# Reading a nanobody interface on a SpoIIAA-like protein

The surface covered by this nanobody runs across several strands of a SpoIIAA-like protein from Hymenobacter and onto the neighboring loops. It mixes acidic side chains, an arginine and small hydrophobic patches. All structures and binding changes here are computed, and none has been measured.

Target sequence: MNTVVYDSPGFTLIQDSCQEWLLLEWRGLHDATTIEQCCGIVLENVRRTRYTKILDDASEILDGWRETIDWIEKNFFRRLAAEGVQYVALVNAMDWPARQCMGTLLRHIEQPRVDMFDFDEVAQARTWLQAASTVPAR

Starting nanobody: QVQLVESGGGLVQAGGSLRLSCAASGILSRMNRVAWYRQDPGKQRALVARIRASGDILYDDSVKGRFTISRDNAKNTVHLQMNSLKPEDTAVYYCNALSLKLREFYWGQGTQVTVSS

The two are predicted to dock like this:
């Protein structure tokens, strides 16, 4: 069951209760403020659902976000891991500046386990995430 | 100016069908993402379905199996086939499109769907 729990022009958060993961759909232009706001909404919903898997679809992001890469690693991915997220399937952007930012971000992430898929590989991302083994959060 | 033109709304009895269409006017040549949203009185717009240029489709669970989103690349239009309509499907339906080439989102003006019991 796909429940849209938050929606805006640039970001949609979907709860997939059958797969027990959160689906993040990013699109368009973002700045540090909108990134921080949307990441906060994701963390709130991770705490609420206790889900350990995220499908993070950034395929439709425009431009770069170089100035926020460090913040995202430290304040989003590390906190996802601390809240019990174990796997993130990350779908890469089509737009070149965003792809460069994504590449830089991935070099810095230690936890949770993140695997990257190209913008046309959403089905492969779902399959990988379905197959991932998790330990219930305590 | 680029505008989205919605059509196909109207009044229908429960169990009936409607086909909504979304087409761009002007020089918008490619829509990377097209979505249908609904708005109930006093509520925020809610995503119903979206289709990407890749063909990737997402439905809200409340409409899965009853509604079908499709793309006509030759006409640069997107359709929402709404089958087995229920009174709770009554809402204003909006088309929303993203053009990465033009780097903008576009909204239509909405089309009313009314399902009588």
């Amino acid at each position: 069951m796909n429940t849209v729990v938050y929606d805006s022009p640039g970001f949609t958060l979907i709860q997939d209760s059958c797969q027990e993961w959160l689906l993040l759909e990013w699109r368009g232009l973002h700045d540090a403020t909108t990134i921080e706001q949307c990441c906060g909404i994701v963390l709130e919903n991770v705490r609420r659902t206790r889900y350990t898997k995220i499908l993070d679809d950034a395929s439709e992001i425009l431009d770069g976000w170089r100035e926020t890469i460090d913040w995202i690693e430290k304040n989003f991915f590390r906190r996802l891991a601390a809240e019990g997220v174990q796997y993130v399937a990350l779908v890469n952007a089509m737009d070149w500046p965003a792809r460069q930012c994504m590449g830089t971000l991935l070099r810095h992430i230690e936890q949770p386990r993140v695997d990257m898929f190209d913008f046309d590989e959403v089905a492969q991302a779902r399959t990988w995430l379905q197959a991932a083994s998790t330990v219930p959060a305590r | 100016q680029v505008q989205l033109v919605e059509s196909g709304g109207g009044l229908v009895q429960a169990g009936g069908s409607l086909r909504l269409s979304c087409a761009a006017s002007g020089i918008l040549s490619r829509m990377n993402r097209v979505a249908w949203y609904r708005q109930d009185p006093g509520k925020q717009r809610a995503l119903v379905a979206r289709i990407r240029a890749s063909g990737d489709i997402l439905y809200d669970d409340s409409v899965k199996g009853r509604f079908t989103i499709s793309r006509d690349n030759a006409k640069n239009t997107v359709h929402l086939q709404m089958n087995s309509l229920k009174p709770e499907d009554t809402a204003v339906y909006y088309c929303n499109a993203l053009s990465l080439k033009l780097r903008e989102f576009y909204w239509g003006q909405g089309t009313q769907v009314t399902v009588s019991s």

Residues are numbered sequentially along each chain, without an antibody numbering scheme. Substitutions are always in the nanobody, whose variable loops are CDR1, CDR2 and CDR3. Each design is built from and compared with the working design, the best one so far.

## Design 1

Problem: Arg50 in CDR2 forms a salt bridge with target Glu25, and Phe105 in CDR3 rests against target Pro9 and Arg27. What follows from Arg50Lys with Phe105Thr?

Solution: Predicted affinity falls, and the pair is dropped. The model cannot place this variant reliably. Lysine keeps the charge with less reach, and threonine gives up the aromatic surface, so either could be responsible.

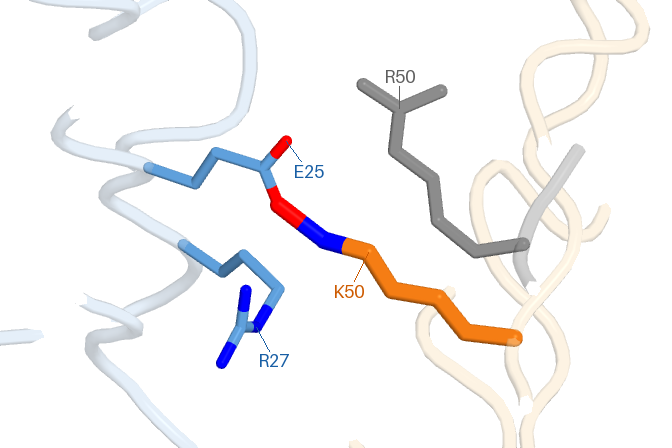
Arg50Lys near target Glu25 and Arg27, with the old side chain in gray, the new one in orange and target residues in blue. Each close-up shows one of several predicted models, with close polar atoms joined by dashes; the discussion ignores those that don't recur across predictions.

## Design 2

Problem: Leu58 in CDR2 touches target Asn2 and Ile14. Arg103 in CDR3 lies against target Leu62 and pairs with Asp63. How do Leu58Ile and Arg103Asn fare together?

Solution: Predicted affinity is about level, so the working design stays. The binding geometry is uncertain, but the result suggests that the Arg103 salt bridge may be dispensable.

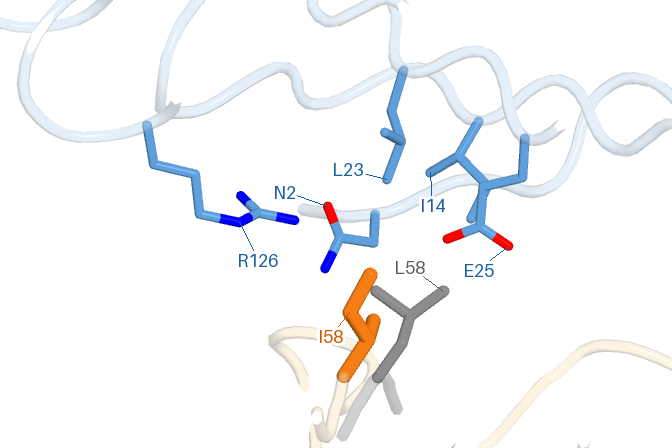
Leu58Ile with target Asn2, Ile14, Leu23, Glu25 and Arg126.

## Design 3

Problem: Leu58Lys changes the residue touching target Asn2 and Ile14, while Arg103Trp changes the one meeting target Leu62 and Asp63. What is the effect?

Solution: This is expected to be a weaker binder and is set aside. No dependable pose emerges. A charge beside hydrophobic Ile14 or a bulky ring at 103 could each be costly.

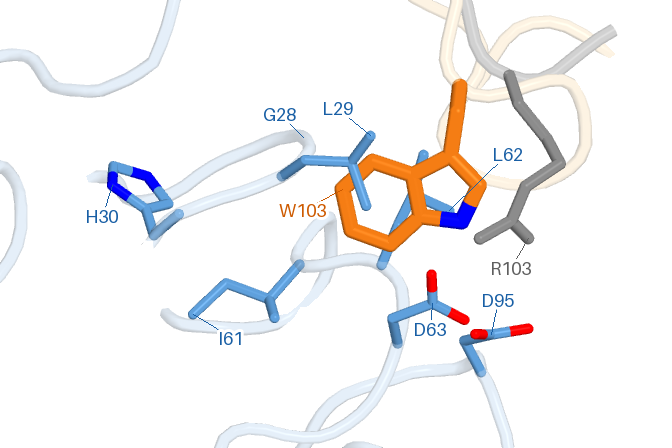
Arg103Trp overlaid on the working design's pose, near target Leu62, Asp63 and Asp95.

## Design 4

Problem: Arg52 in CDR2 forms salt bridges with target Asp57 and Glu60. Leu100 in CDR3 nestles against target Glu60, Leu62 and Met94. What do Arg52Gly and Leu100Arg do?

Solution: The pair is computed to be unfavorable and is discarded. Its pose is unresolved. Glycine cannot form the salt bridges, and arginine brings charge to a largely hydrophobic patch, but their effects cannot be separated.

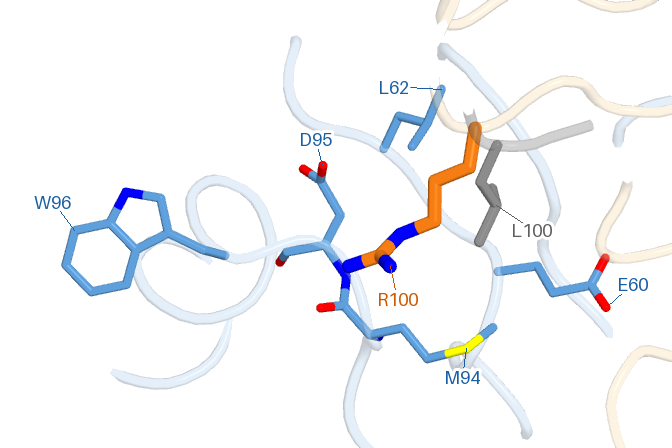
Leu100Arg among target Glu60, Leu62, Met94, Asp95 and Trp96.

## Design 5

Problem: Leu98 in CDR3 sits against target Arg27 and Glu60. How does Leu98Lys compare?

Solution: Predicted affinity drops, so leucine stays. Without a trustworthy pose, the reason is a guess: lysine might pair with Glu60, but it would also approach positive Arg27 and give up leucine's compact nonpolar surface.

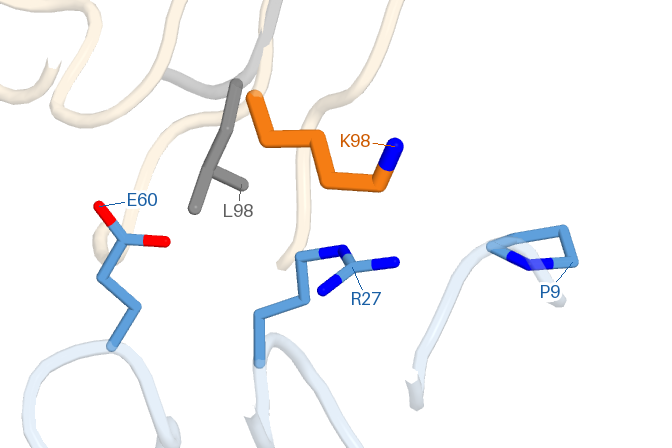
Leu98Lys overlaid on the working design's pose, with target Pro9, Arg27 and Glu60.

## Design 6

Problem: Arg50Pro replaces the CDR2 partner of target Glu25. What happens?

Solution: The variant is expected to be a weaker binder, and Arg50 is retained. Its placement is uncertain. Proline cannot pair with Glu25 and, lacking a backbone NH, may also disturb the nanobody's local fold.

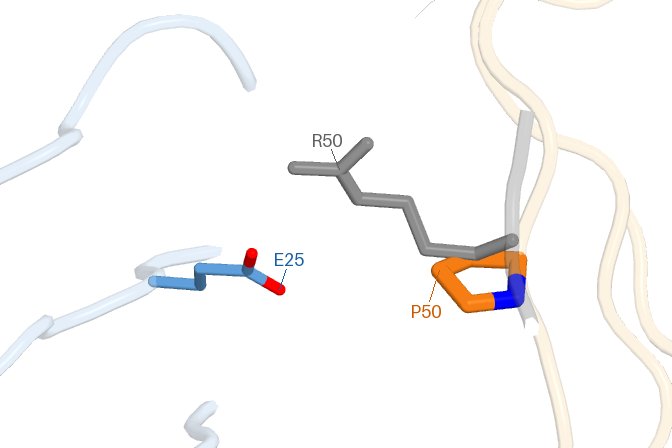
Arg50Pro and target Glu25.

## Design 7

Problem: Asp56 in CDR2 lies close to target Asp57, which is also negative. What does Asp56Tyr bring?

Solution: The substitution is computed to be unfavorable and is not kept. No reliable pose is available to explain why. Tyrosine's bulk may cost more than removing the repulsion gains.

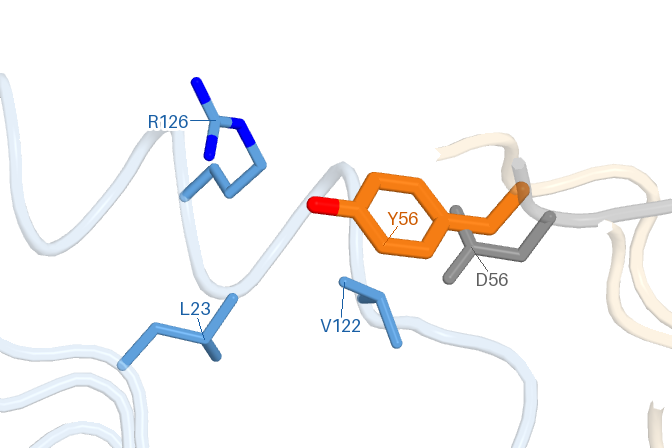
Asp56Tyr near target Leu23, Val122 and Arg126.

## Design 8

Problem: Arg52Glu reverses the charge of the CDR2 residue bridging target Asp57 and Glu60. How does predicted binding respond?

Solution: Predicted affinity falls, and the working design stands. Although the pose is unsettled, the likely cause is that attraction to an acidic patch becomes repulsion.

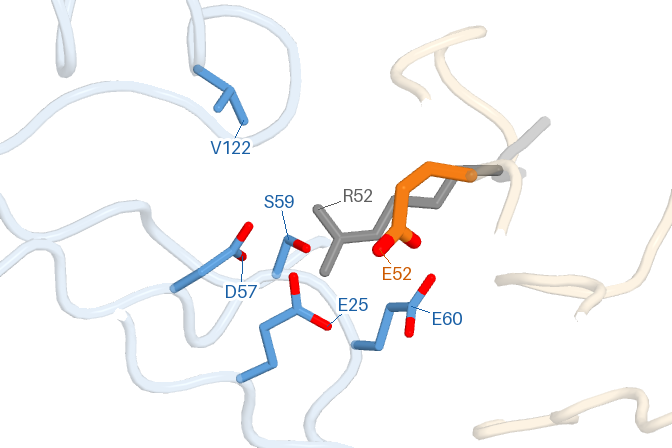
Arg52Glu overlaid on the working design's pose, near target Glu25, Asp57, Ser59 and Glu60.

## Design 9

Problem: Arg33 in CDR1 touches target Glu60 and the like-charged Arg27, while Arg52 pairs with target Asp57 and Glu60. What comes of Arg33Ala with Arg52Ala?

Solution: A weaker binder is expected, and neither substitution is kept. The model gives no firm placement. Every design lacking Arg52 so far has fared worse, which points to that loss and leaves the effect of Ala33 unknown.

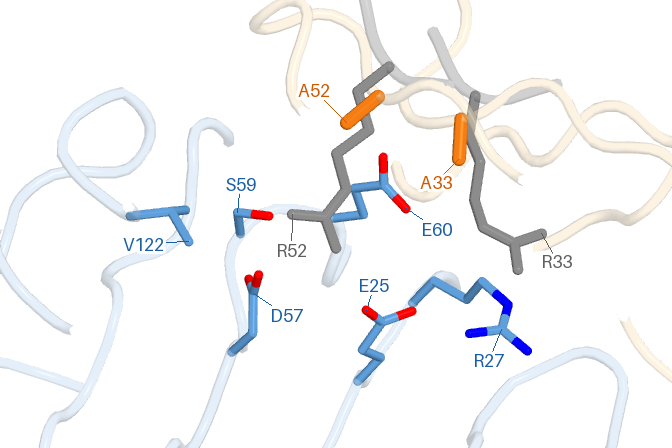
Arg33Ala and Arg52Ala overlaid on the working design's pose, with target Glu25, Arg27, Asp57 and Glu60.

## Design 10

Problem: Arg30 in CDR1 makes no lasting contact with the target. What is the effect of Arg30Pro?

Solution: Predicted affinity rises sharply, and this becomes the working design. Pro30 makes no lasting contact either, and a backbone hydrogen bond between nanobody Asp61 and target Asn2 disappears. The contacts do not explain the gain. Proline may stiffen CDR1 in a useful shape.

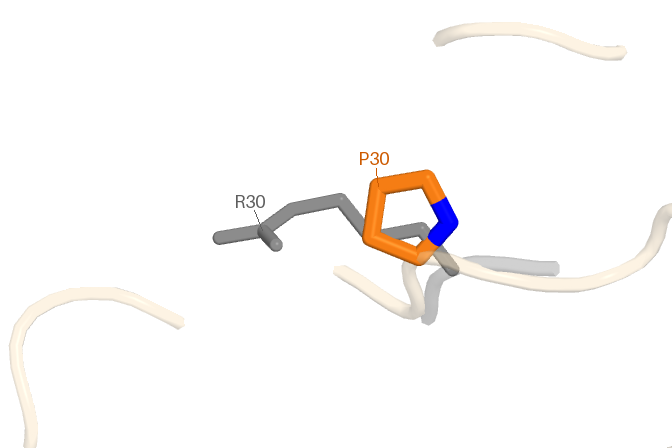
Arg30Pro, with no target residue close enough to draw.

## Design 11

Problem: Tyr59 in CDR2 has no steady target partner. Arg103 now meets target Leu62 and pairs with Asp63 and Asp95. What do Tyr59Glu and Arg103Lys do?

Solution: The pair is computed to be roughly neutral and is not adopted. Glu59 only grazes target Asn2, while Lys103 keeps the Leu62 contact without the salt bridges. As in design 2, those bridges seem to add little, though the accompanying substitution could mask a loss.

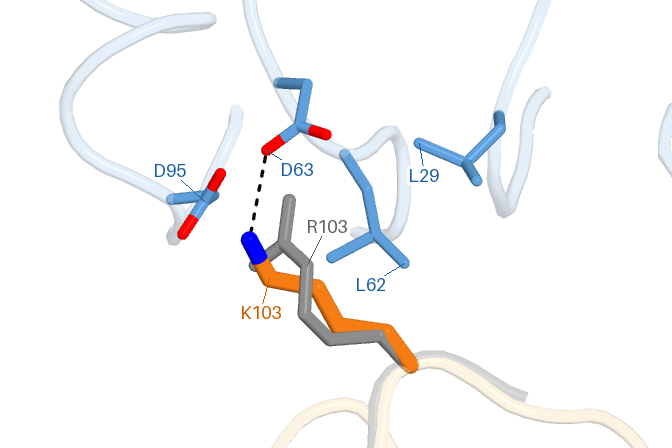
Arg103Lys with target Leu29, Leu62, Asp63 and Asp95.

## Design 12

Problem: Neither Leu28 in CDR1 nor Lys101 in CDR3 touches the target consistently. How do Leu28Asp and Lys101Ala fare?

Solution: This is expected to be a much stronger binder, and both substitutions join Pro30 in the working design. Neither new residue makes steady contact, so the interface offers no explanation. Loop shape or the more negative overall charge may matter, and neither substitution can be credited alone.

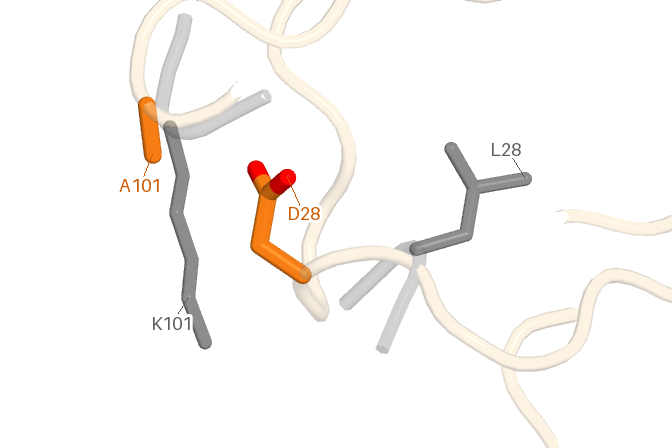
Leu28Asp and Lys101Ala, with no target residue within drawing range.

## Design 13

Problem: Glu104 in CDR3 also lacks a steady target contact. What follows from Glu104Arg?

Solution: Predicted affinity declines, so Glu104 remains. Arg104 finds no lasting partner, leaving the cause unclear. Added positive charge or a disturbance within CDR3 is possible.

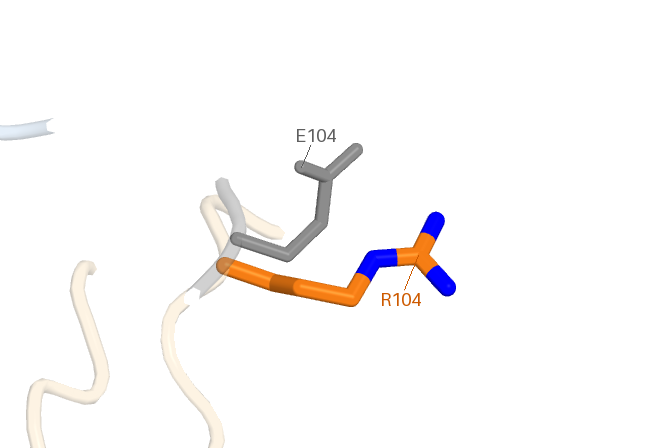
Glu104Arg, with no target residue near enough to show.

## Design 14

Problem: Leu100 lies against target Glu60, Leu62 and Met94. How does the larger side chain of Leu100Phe compare?

Solution: It is computed to be unfavorable, and leucine is kept. Phe100 touches the same residues, but target Glu60 loses its salt bridge with nanobody Arg52 and its contact with Leu98. The ring probably disturbs the fit around Glu60.

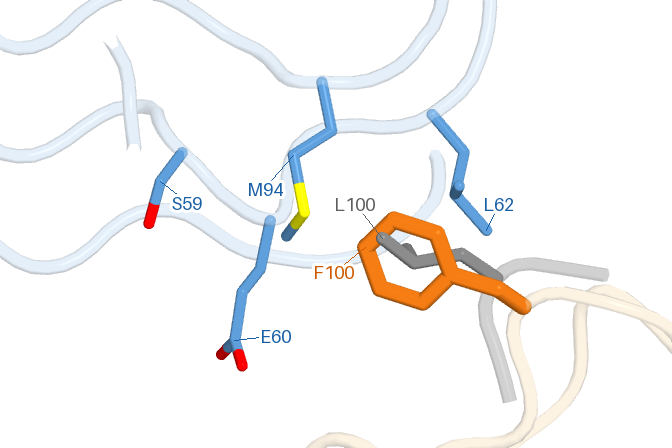
Leu100Phe beside target Ser59, Glu60, Leu62 and Met94.

## Design 15

Problem: Leu98 contacts target Arg27 and Glu60. What does its isomer do in Leu98Ile?

Solution: Predicted affinity falls steeply, and the substitution is rejected. Ile98 still touches Glu60 but loses Arg27, while nanobody Arg33 gains contact with Glu60. Isoleucine branches closer to the backbone, which probably prevents it from filling the same space. Together with design 5, this suggests that leucine's shape matters here.

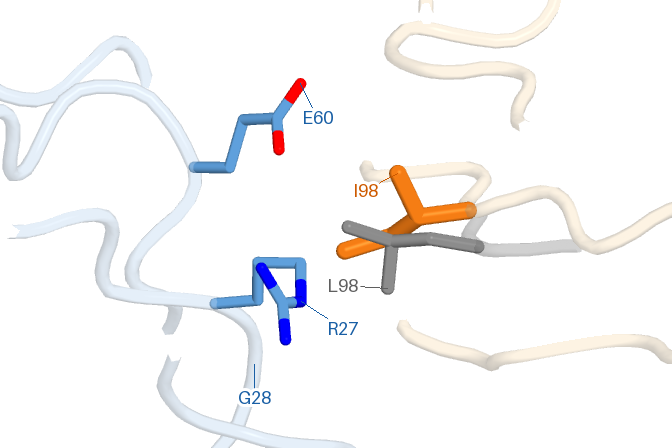
Leu98Ile with target Arg27, Gly28 and Glu60.

## Design 16

Problem: Leu58 touches target Ile14, and Phe105 covers target Pro9, Arg27 and Gly28. What results from Leu58Ile with Phe105Tyr?

Solution: A much weaker binder is expected, so the working design is unchanged. Ile58 keeps the Ile14 contact. Tyr105 retains Pro9 and Arg27 and hydrogen-bonds to the Pro9 backbone, but loses Gly28. Its hydroxyl may shift the ring out of place. Leu58Ile was part of the neutral design 2, making tyrosine the likelier cause, although no design isolates it.

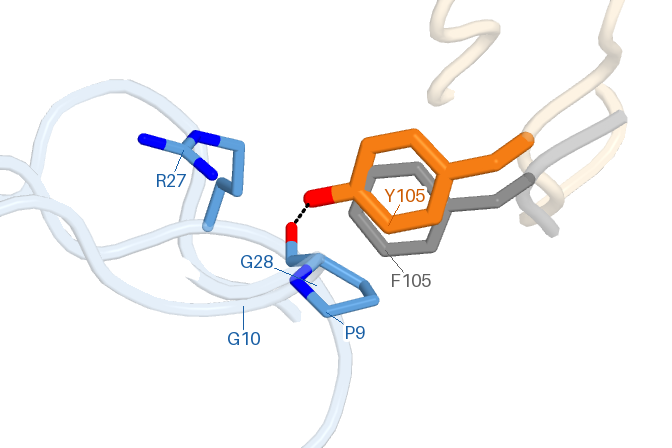
Phe105Tyr with target Pro9, Gly10, Arg27 and Gly28.

## Design 17

Problem: Arg33 in CDR1 rests against target Arg27, placing like charges together. What does Arg33Thr do?

Solution: Predicted affinity rises greatly, and this becomes the working design. Thr33 still touches Arg27 and hydrogen-bonds to target Glu60 through both side chain and backbone. Relief of repulsion and these new bonds probably account for the gain.

The surroundings shift too. Nanobody Leu58 reaches target Val4, Phe105 reaches Gly10, and Arg50 moves near the like-charged Arg27. Nanobody Arg52 loses its bridge to target Glu60, and Asp61 loses its contacts with Met1 and Thr3.

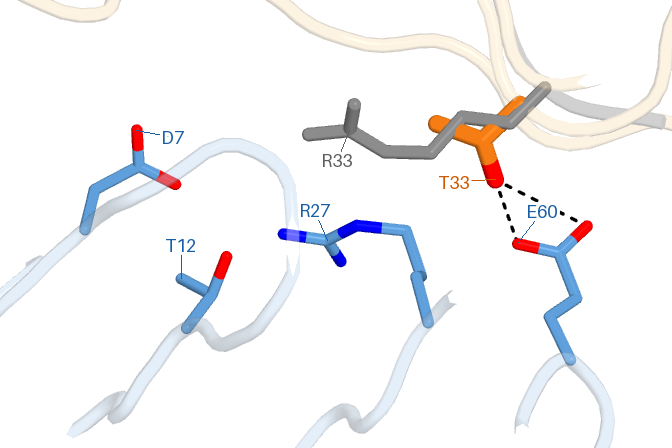
Arg33Thr with target Asp7, Thr12, Arg27 and Glu60.

## What this target wants

Design 17 is the best overall, carrying Leu28Asp, Arg30Pro, Arg33Thr and Lys101Ala. It is expected to be a much stronger binder than the starting nanobody, and its interface is modelled with confidence.

Final nanobody: QVQLVESGGGLVQAGGSLRLSCAASGIDSPMNTVAWYRQDPGKQRALVARIRASGDILYDDSVKGRFTISRDNAKNTVHLQMNSLKPEDTAVYYCNALSLALREFYWGQGTQVTVSS

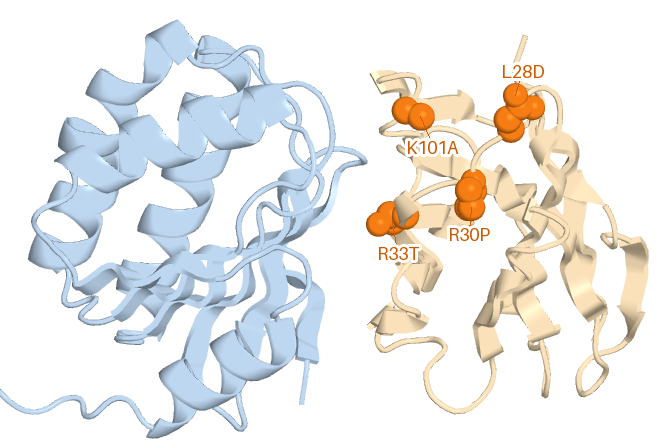
The final complex, with the target in pale blue, the nanobody in pale orange and the substituted side chains as orange spheres.

Around target Arg27 and Glu60, the predictions favor a small, uncharged hydrogen-bonding residue at nanobody position 33 and leucine at 98. They favor arginine at 50 and 52 facing the target's acidic strands: in the final model both pair with Glu25, and Arg52 also pairs with Asp57.

Nonpolar contacts come from nanobody Leu100 against target Leu62 and Met94, Phe105 over Pro9, Gly10, Arg27 and Gly28, and Leu58 against Val4 and Ile14. The evidence for 58 and 105 rests on paired substitutions. Framework residues Tyr37, Leu47, Lys64 and Trp107 meet target Asp7, Asn2 and Pro9, but go untested. Position 103 appears more tolerant.

Away from direct contact, the predictions favor Pro30 and the Asp28 and Ala101 pair, for reasons that remain unclear. They argue against positive charge at 33, 98 or 104, an acid at 52, proline at 50, aromatic bulk at 56 or 100, and even the seemingly mild exchange of leucine for isoleucine at 98.